# Editing an antibody against a DUF2442 protein

The target is a DUF2442 domain-containing protein from Alphaproteobacteria, possibly just one domain of it. The site spans strands, short helices and a glycine-rich loop near the C-terminus.

Target sequence: MSISAESVRFDQDQMWVSLSDGRVLGVPLAWFPRLMGASQAEREAVEISAFGLHWEGLDEDVSVAGLLSGRGDAGGIGGEAA

Starting antibody Fv: VH: EVQLVESGGGLVQPGGSLRLSCAASEFTFSKRKMSWVRQAPGKGLEWVSVISRDGRINYADSVKGRFTISRDNSKNTLYLQMNSLRAEDTGVYYCARVKRFRLLYWGQGTLVTVSS VL: DIQMTQSPSSLSASVGDRVTITCQASQDEGEPYNWYQQKPGKAPKLLIFDNTSLQTGVPSRFSASGSGTDFTFTISSLQPEDIATYYCHQDYGGKMTFGQGTRLEIK

Co-folded model of the target and the binder:
């Protein structure tokens, strides 16, 4: 069974992801510019799936496996800016 | 109902260029991540490129440097500019809406034939 | 980059048979697998996502299982309308990869 997120909470700089193995992962919001620029209400409108965190209103999807390996949106693996 | 309609396919010589379009309807296009996937005749699906709503892009290695994905949110249209075309680029090109790491809605495809 | 290998490349089966297709990734990065069905002359359709979850409207005869790098897709009782090519798929780091496909025919 892969490690999954159980809950997420936010402070001014970071999101705090509680994981199924008991860890809490602190993730800078700056890794995800759409989350960084979002209101608290928009951030709180997260849906948690078995493998990810999803913000329908922001069209933002964050992989839990990606967070565990240190992947952020701003540095996207293999991506180019348009 | 989400609808995606590709156009712009046709016959082109090797080394030529072609621009594909994908018209989107029935959703807020400007807020959505979009992708191109192609399929050579009788072959499997091959991912080509993806573009986020804010313009961040990834390409398959096989097309990087030759193809350019873009979007025009005012026209609800996704584009694929294909340059330096090769015979192996022949195939049906689908556009698709990406949601939660998967391709949820697909167009019907447009055929590109690269041949002398 | 992740490589995905499907097996078999083609198969024939009778109506009512149990059909099994496997998909193996070159690395286990913890990202989920999706499965698509493509009927002749049609665009692909999502069947299964997040390893095991059925997309809305997909019949329960379709299922998938697996862990690590080895995943299995199953049709519990093959129906005539299941003639199609099936693909596994993964989104890793913003790059997507499909298996090479498995063509399913009815005997």

Binder residues are marked HC (heavy chain) or LC (light chain), and unmarked residues are the target's. Numbering is sequential along each chain. All structures and outcomes here are model predictions, untested by experiment. Each variant is compared with the working design, the best one so far.

## The heavy-chain loops and their surroundings

Is the variant with HC R53K and HC R56S an improvement for binding? No, it is predicted to be on par. The pose shifts, and HC Lys53 still lies against Arg34 while forming a salt bridge with Glu60. HC Ser56 gives up the arginine's bridge to Asp73, so gain and loss may cancel. Neither edit is kept.

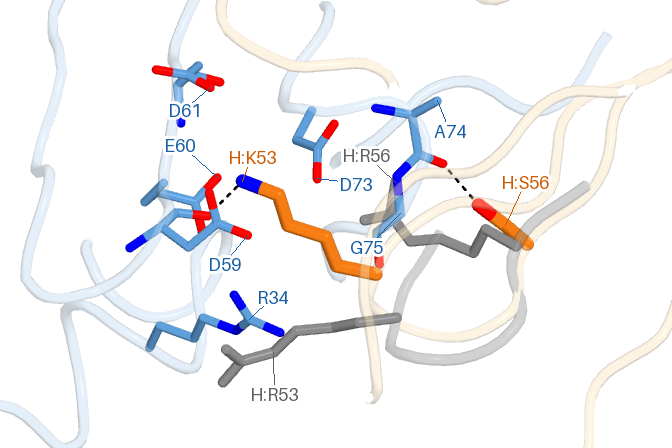
HC R53K and HC R56S near Arg34, Glu60 and Asp73, with the old binder overlaid on the new pose, old side chains gray, new ones orange and target residues blue. The close-ups each come from a single predicted structure, whose polar contacts are dashed; a bond that most other predictions lack is treated as absent in the text.

What do HC D54L and LC Y92F do to affinity? They leave predicted affinity about where it was. HC Leu54 rests against Arg34, which the aspartate only grazed, and LC Phe92 meets Arg71 as the tyrosine did, suggesting the hydroxyl adds little. The working design stands.

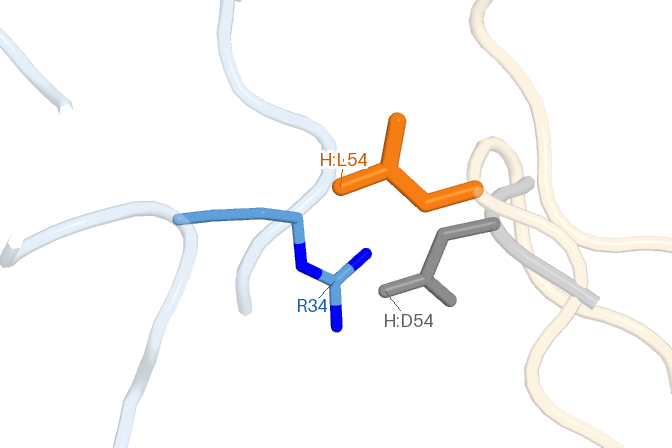
HC D54L beside Arg34.

Do HC R97I and LC D50G weaken or strengthen binding? They weaken it in the model and are dropped. HC Arg97 only brushed Glu56, and isoleucine makes no lasting contact. LC Asp50 lay against Phe51, which glycine hardly reaches. Losing that packing, or a positive charge near an acidic surface, could be responsible.

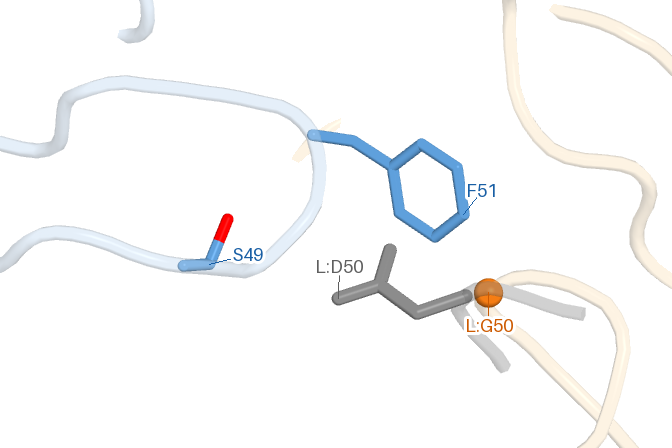
LC D50G with Ser49 and Phe51.

Does the binder bind better with HC K31L and HC G55D? Yes, it is predicted to, and this becomes the working design. The edited residues' own contacts don't explain it: HC Leu31 skims Asp59 as the lysine did, and HC Asp55 loses the glycine's backbone hydrogen bond with Ala82. The benefit may be indirect, since HC Arg53 now packs against Asp59 and HC Phe101 against Gly52.

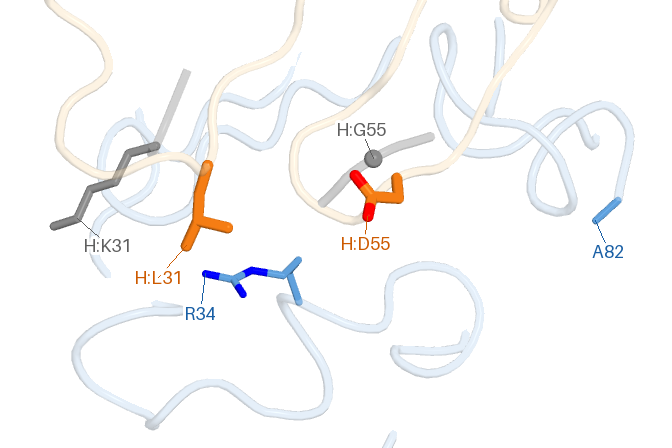
HC G55D and HC K31L, shown with Arg34 and Ala82.

## CDR-H3 and the target's strands

Is the variant with HC N58L and HC R100F an improvement? No, it is a predicted step backward. HC Leu58 settles against Ile77, which asparagine only grazed. HC Phe100 keeps the arginine's contact with His54 and backbone hydrogen bond to Asp61, but cannot form its salt bridge with Glu47. An uncharged ring probably suits these acidic neighbors poorly.

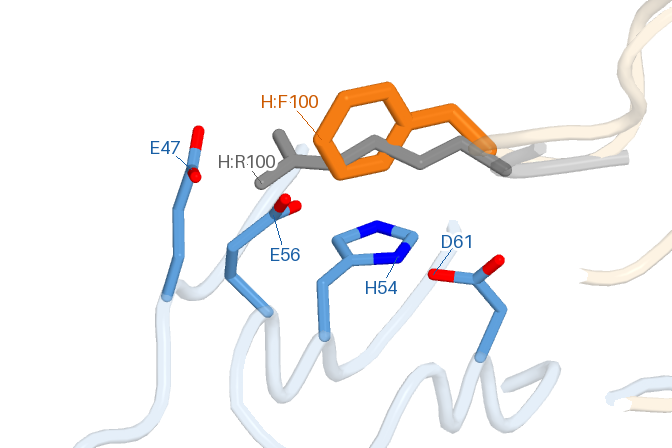
HC R100F among Glu47, His54, Glu56 and Asp61.

What does HC R100F do to affinity when paired with LC E29L? The pair sharply reduces predicted affinity. The Glu47 bridge goes again, and LC Leu29 replaces the glutamate's salt bridge to Arg71 with packing and a backbone hydrogen bond. Two charge pairs vanish together, so their shares of the loss are unclear. Both edits are discarded.

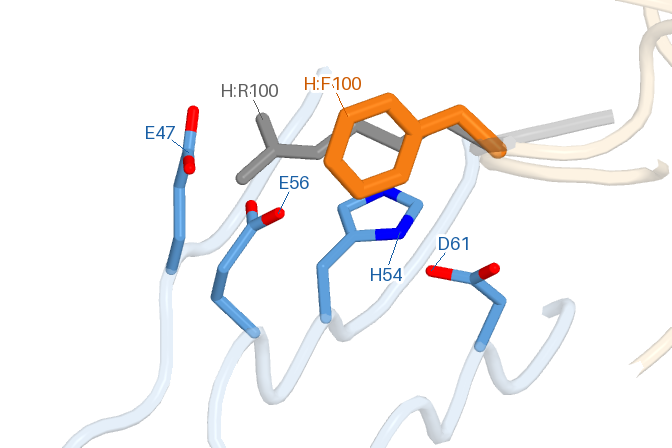
HC R100F with Glu47, His54 and Asp61.

Do HC F101T and LC G94K weaken or strengthen binding? They weaken it greatly in the model. HC Phe101 covered Gly52, His54, Asp61, Val62 and Ser63, whereas threonine holds on to none of them and the pose shifts. LC Lys94 reaches Gly78, where glycine only brushed Gly76, but that seems a poor trade for a broad ring lying across the strands. Neither edit stays.

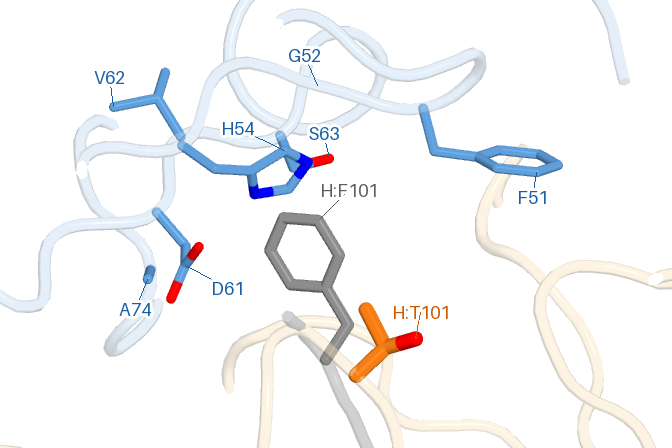
HC F101T facing Gly52, His54, Asp61, Val62 and Ser63.

## Along the target's C-terminal loop

Does the binder bind better with LC E29A and LC D50S? No, predicted binding is worse. LC Ala29 keeps only a backbone hydrogen bond to Arg71 in place of the salt bridge, while LC Ser50 still rests on Phe51. Each edit removes a negative charge, and either could account for the decline.

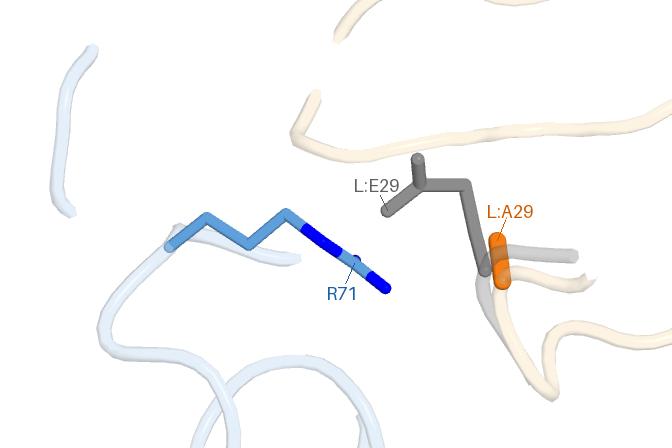
LC E29A next to Arg71.

Is the variant with LC E29D and LC K95E an improvement? No, it is modelled as on par, and the working design is unchanged. The shorter LC Asp29 loses the Arg71 bridge and just grazes Ala65, while LC position 95 has no stable contact before or after. That bridge looks dispensable, although a nearby negative charge may still help.

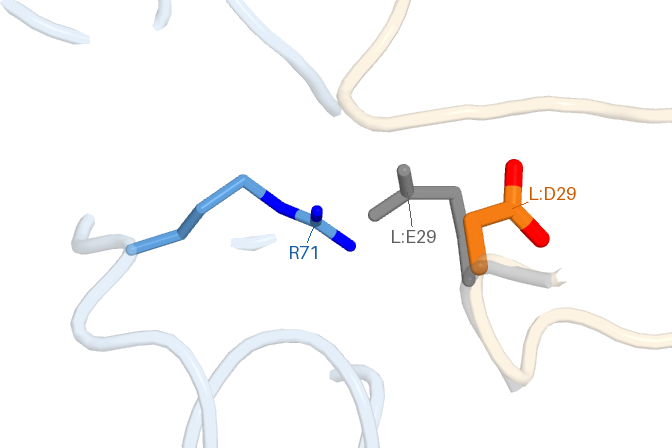
LC E29D next to Arg71.

What do HC N58L and LC D91Y do to affinity? They raise predicted affinity, and both enter the working design. HC Leu58 packs against Ala74, where asparagine only skimmed the loop. LC Asp91 had no lasting contact, but tyrosine leans on Asp73 and hydrogen-bonds to it. HC Lys33 also gains a salt bridge to Asp73. Swapping an acid for a hydrogen-bond donor plausibly makes that aspartate more welcome, though neither edit is tested alone.

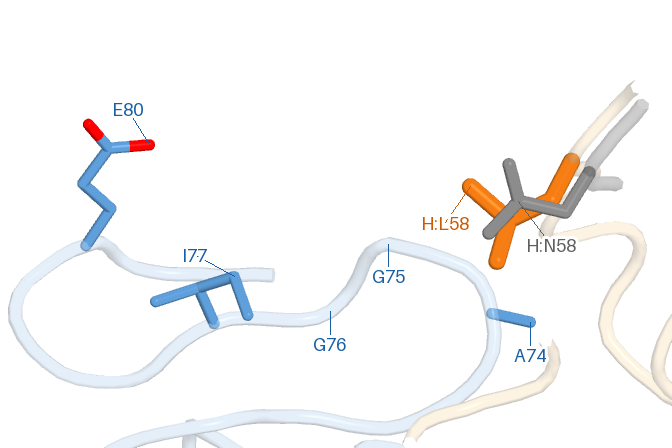
HC N58L beside Ala74, Gly75, Gly76 and Ile77.

Do HC R100F and LC G93N weaken or strengthen binding? They are predicted to weaken it severely. HC Phe100 touches Glu47 and His54 but loses the arginine's salt bridge and its backbone bond to Asp61. LC Asn93 packs against Arg71, giving up the glycine's backbone hydrogen bond with Ala74. The bridge from HC Lys33 also moves from Asp73 to Asp61.

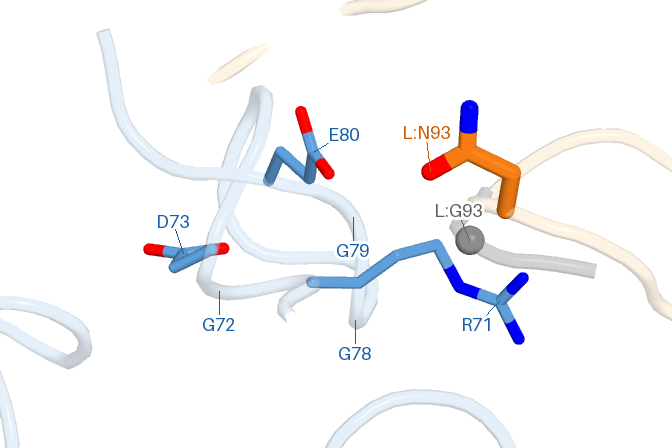
LC G93N near Arg71, Gly72 and Asp73.

Does the binder bind better with HC R56N and LC G93N? No, it is expected to bind about the same, so neither edit is adopted. HC Asn56 contacts Gly75 instead of Ala74 and Gly76, and LC Asn93 again trades its Ala74 bond for contact with Arg71. Since LC G93N is tolerated here, HC R100F is the likelier cause of the previous loss.

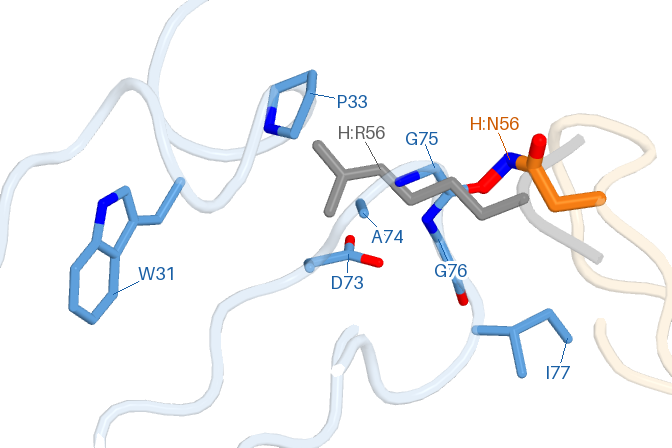
HC R56N alongside Ala74, Gly75 and Gly76.

## Across the strands and their acidic rim

Is the variant with HC L58N and HC F101H an improvement? No, it is a large predicted step backward. Restoring HC Asn58 gives up the packing on Ala74. HC His101 retains Asp61 and Ser63 but loses Phe51, Gly52, His54 and Val62. A smaller, more polar ring appears unable to stand in for phenylalanine, though the reversion may contribute too.

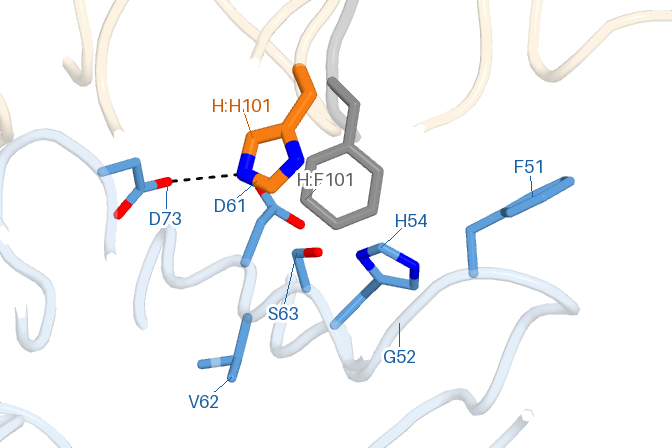
HC F101H facing Phe51, Gly52, His54, Asp61, Val62 and Ser63.

What do HC K99D and HC F101S do to affinity? They cut predicted affinity steeply. HC Asp99 loses the lysine's salt bridge with Glu56 and brings negative charge toward an acidic patch. HC Ser101 abandons all of the ring's packing, and the pose shifts. Salt bridges formed elsewhere evidently do not compensate.

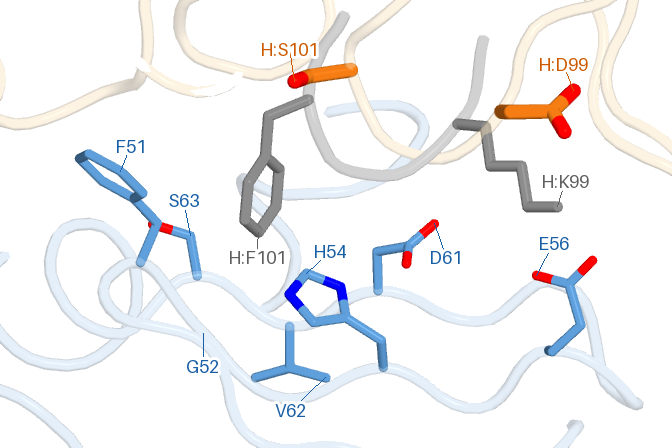
HC F101S and HC K99D with Phe51, His54, Glu56, Asp61 and Val62.

Do HC R32Y and LC Y92P weaken or strengthen binding? They weaken it a great deal in the model. HC Tyr32 lies against Asp59 as arginine did, but without the complementary charge. LC Pro92 loses a faint contact with Arg71 and may distort CDR-L3. The pose shifts and heavy-chain contacts with Asp73 and Ala74 disappear, so the damage seems to spread beyond the edited positions.

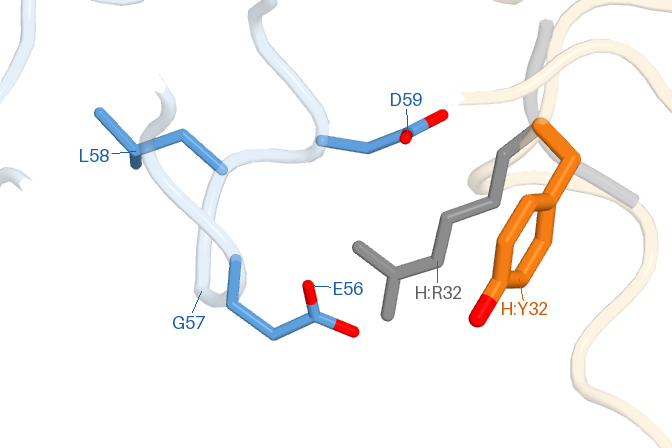
HC R32Y near Glu56, Gly57, Leu58 and Asp59.

Does the binder bind better with HC R100F and LC E31M? No, predicted binding is far worse. HC Phe100 again forfeits the Glu47 bridge. LC Glu31 hydrogen-bonded to Ser63, touched Ala65 and formed a salt bridge with Arg71, whereas methionine merely rests on Ser63. The pose shifts, perhaps because two charged anchors go at once. The working design stays.

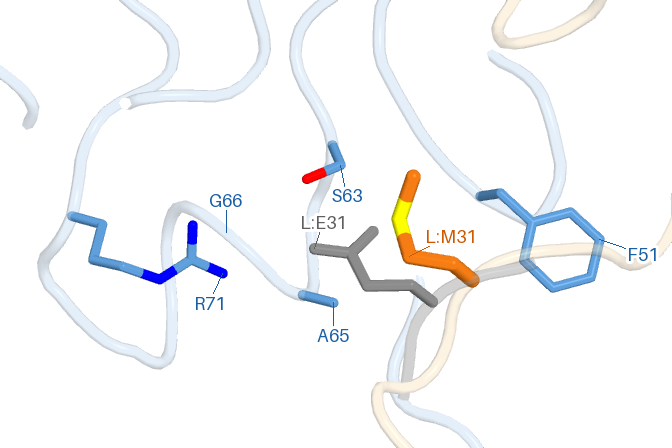
LC E31M with Ser63, Ala65 and Arg71.

## What this target wants

The best design carries HC K31L, HC G55D, HC N58L and LC D91Y. It is predicted to bind far better than the start, with a confidently modelled interface.

Its sequence: VH: EVQLVESGGGLVQPGGSLRLSCAASEFTFSLRKMSWVRQAPGKGLEWVSVISRDDRILYADSVKGRFTISRDNSKNTLYLQMNSLRAEDTGVYYCARVKRFRLLYWGQGTLVTVSS VL: DIQMTQSPSSLSASVGDRVTITCQASQDEGEPYNWYQQKPGKAPKLLIFDNTSLQTGVPSRFSASGSGTDFTFTISSLQPEDIATYYCHQYYGGKMTFGQGTRLEIK

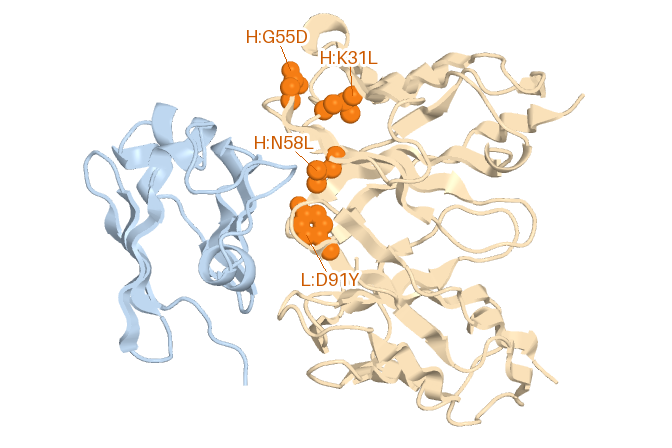
The final complex, with the target pale blue, the binder pale orange and side chains that differ from the start as orange spheres.

The predictions favor a large hydrophobic ring at HC 101, spread over the strands from Phe51 to Ser63, with positive charges around it: HC Arg100 for Glu47, HC Lys99 for Glu56 and HC Arg97 for Asp59. On the light-chain side they favor LC Glu31 facing Ser63 and Arg71, and LC Asp50 against Phe51. The target's loop is best served by LC Tyr91 and HC Lys33 at Asp73, with HC Leu58 on Ala74. HC 53, 54 and 56 tolerate the substitutions tried.

Because edits come in pairs, individual roles remain inferences. Still, the predictions argue against small or polar residues at HC 101, phenylalanine at HC 100, and stripping the acids from LC 29, 31 and 50. Proline at LC 92 and the loss of positive charge at HC 32, 97 or 99 also warrant caution.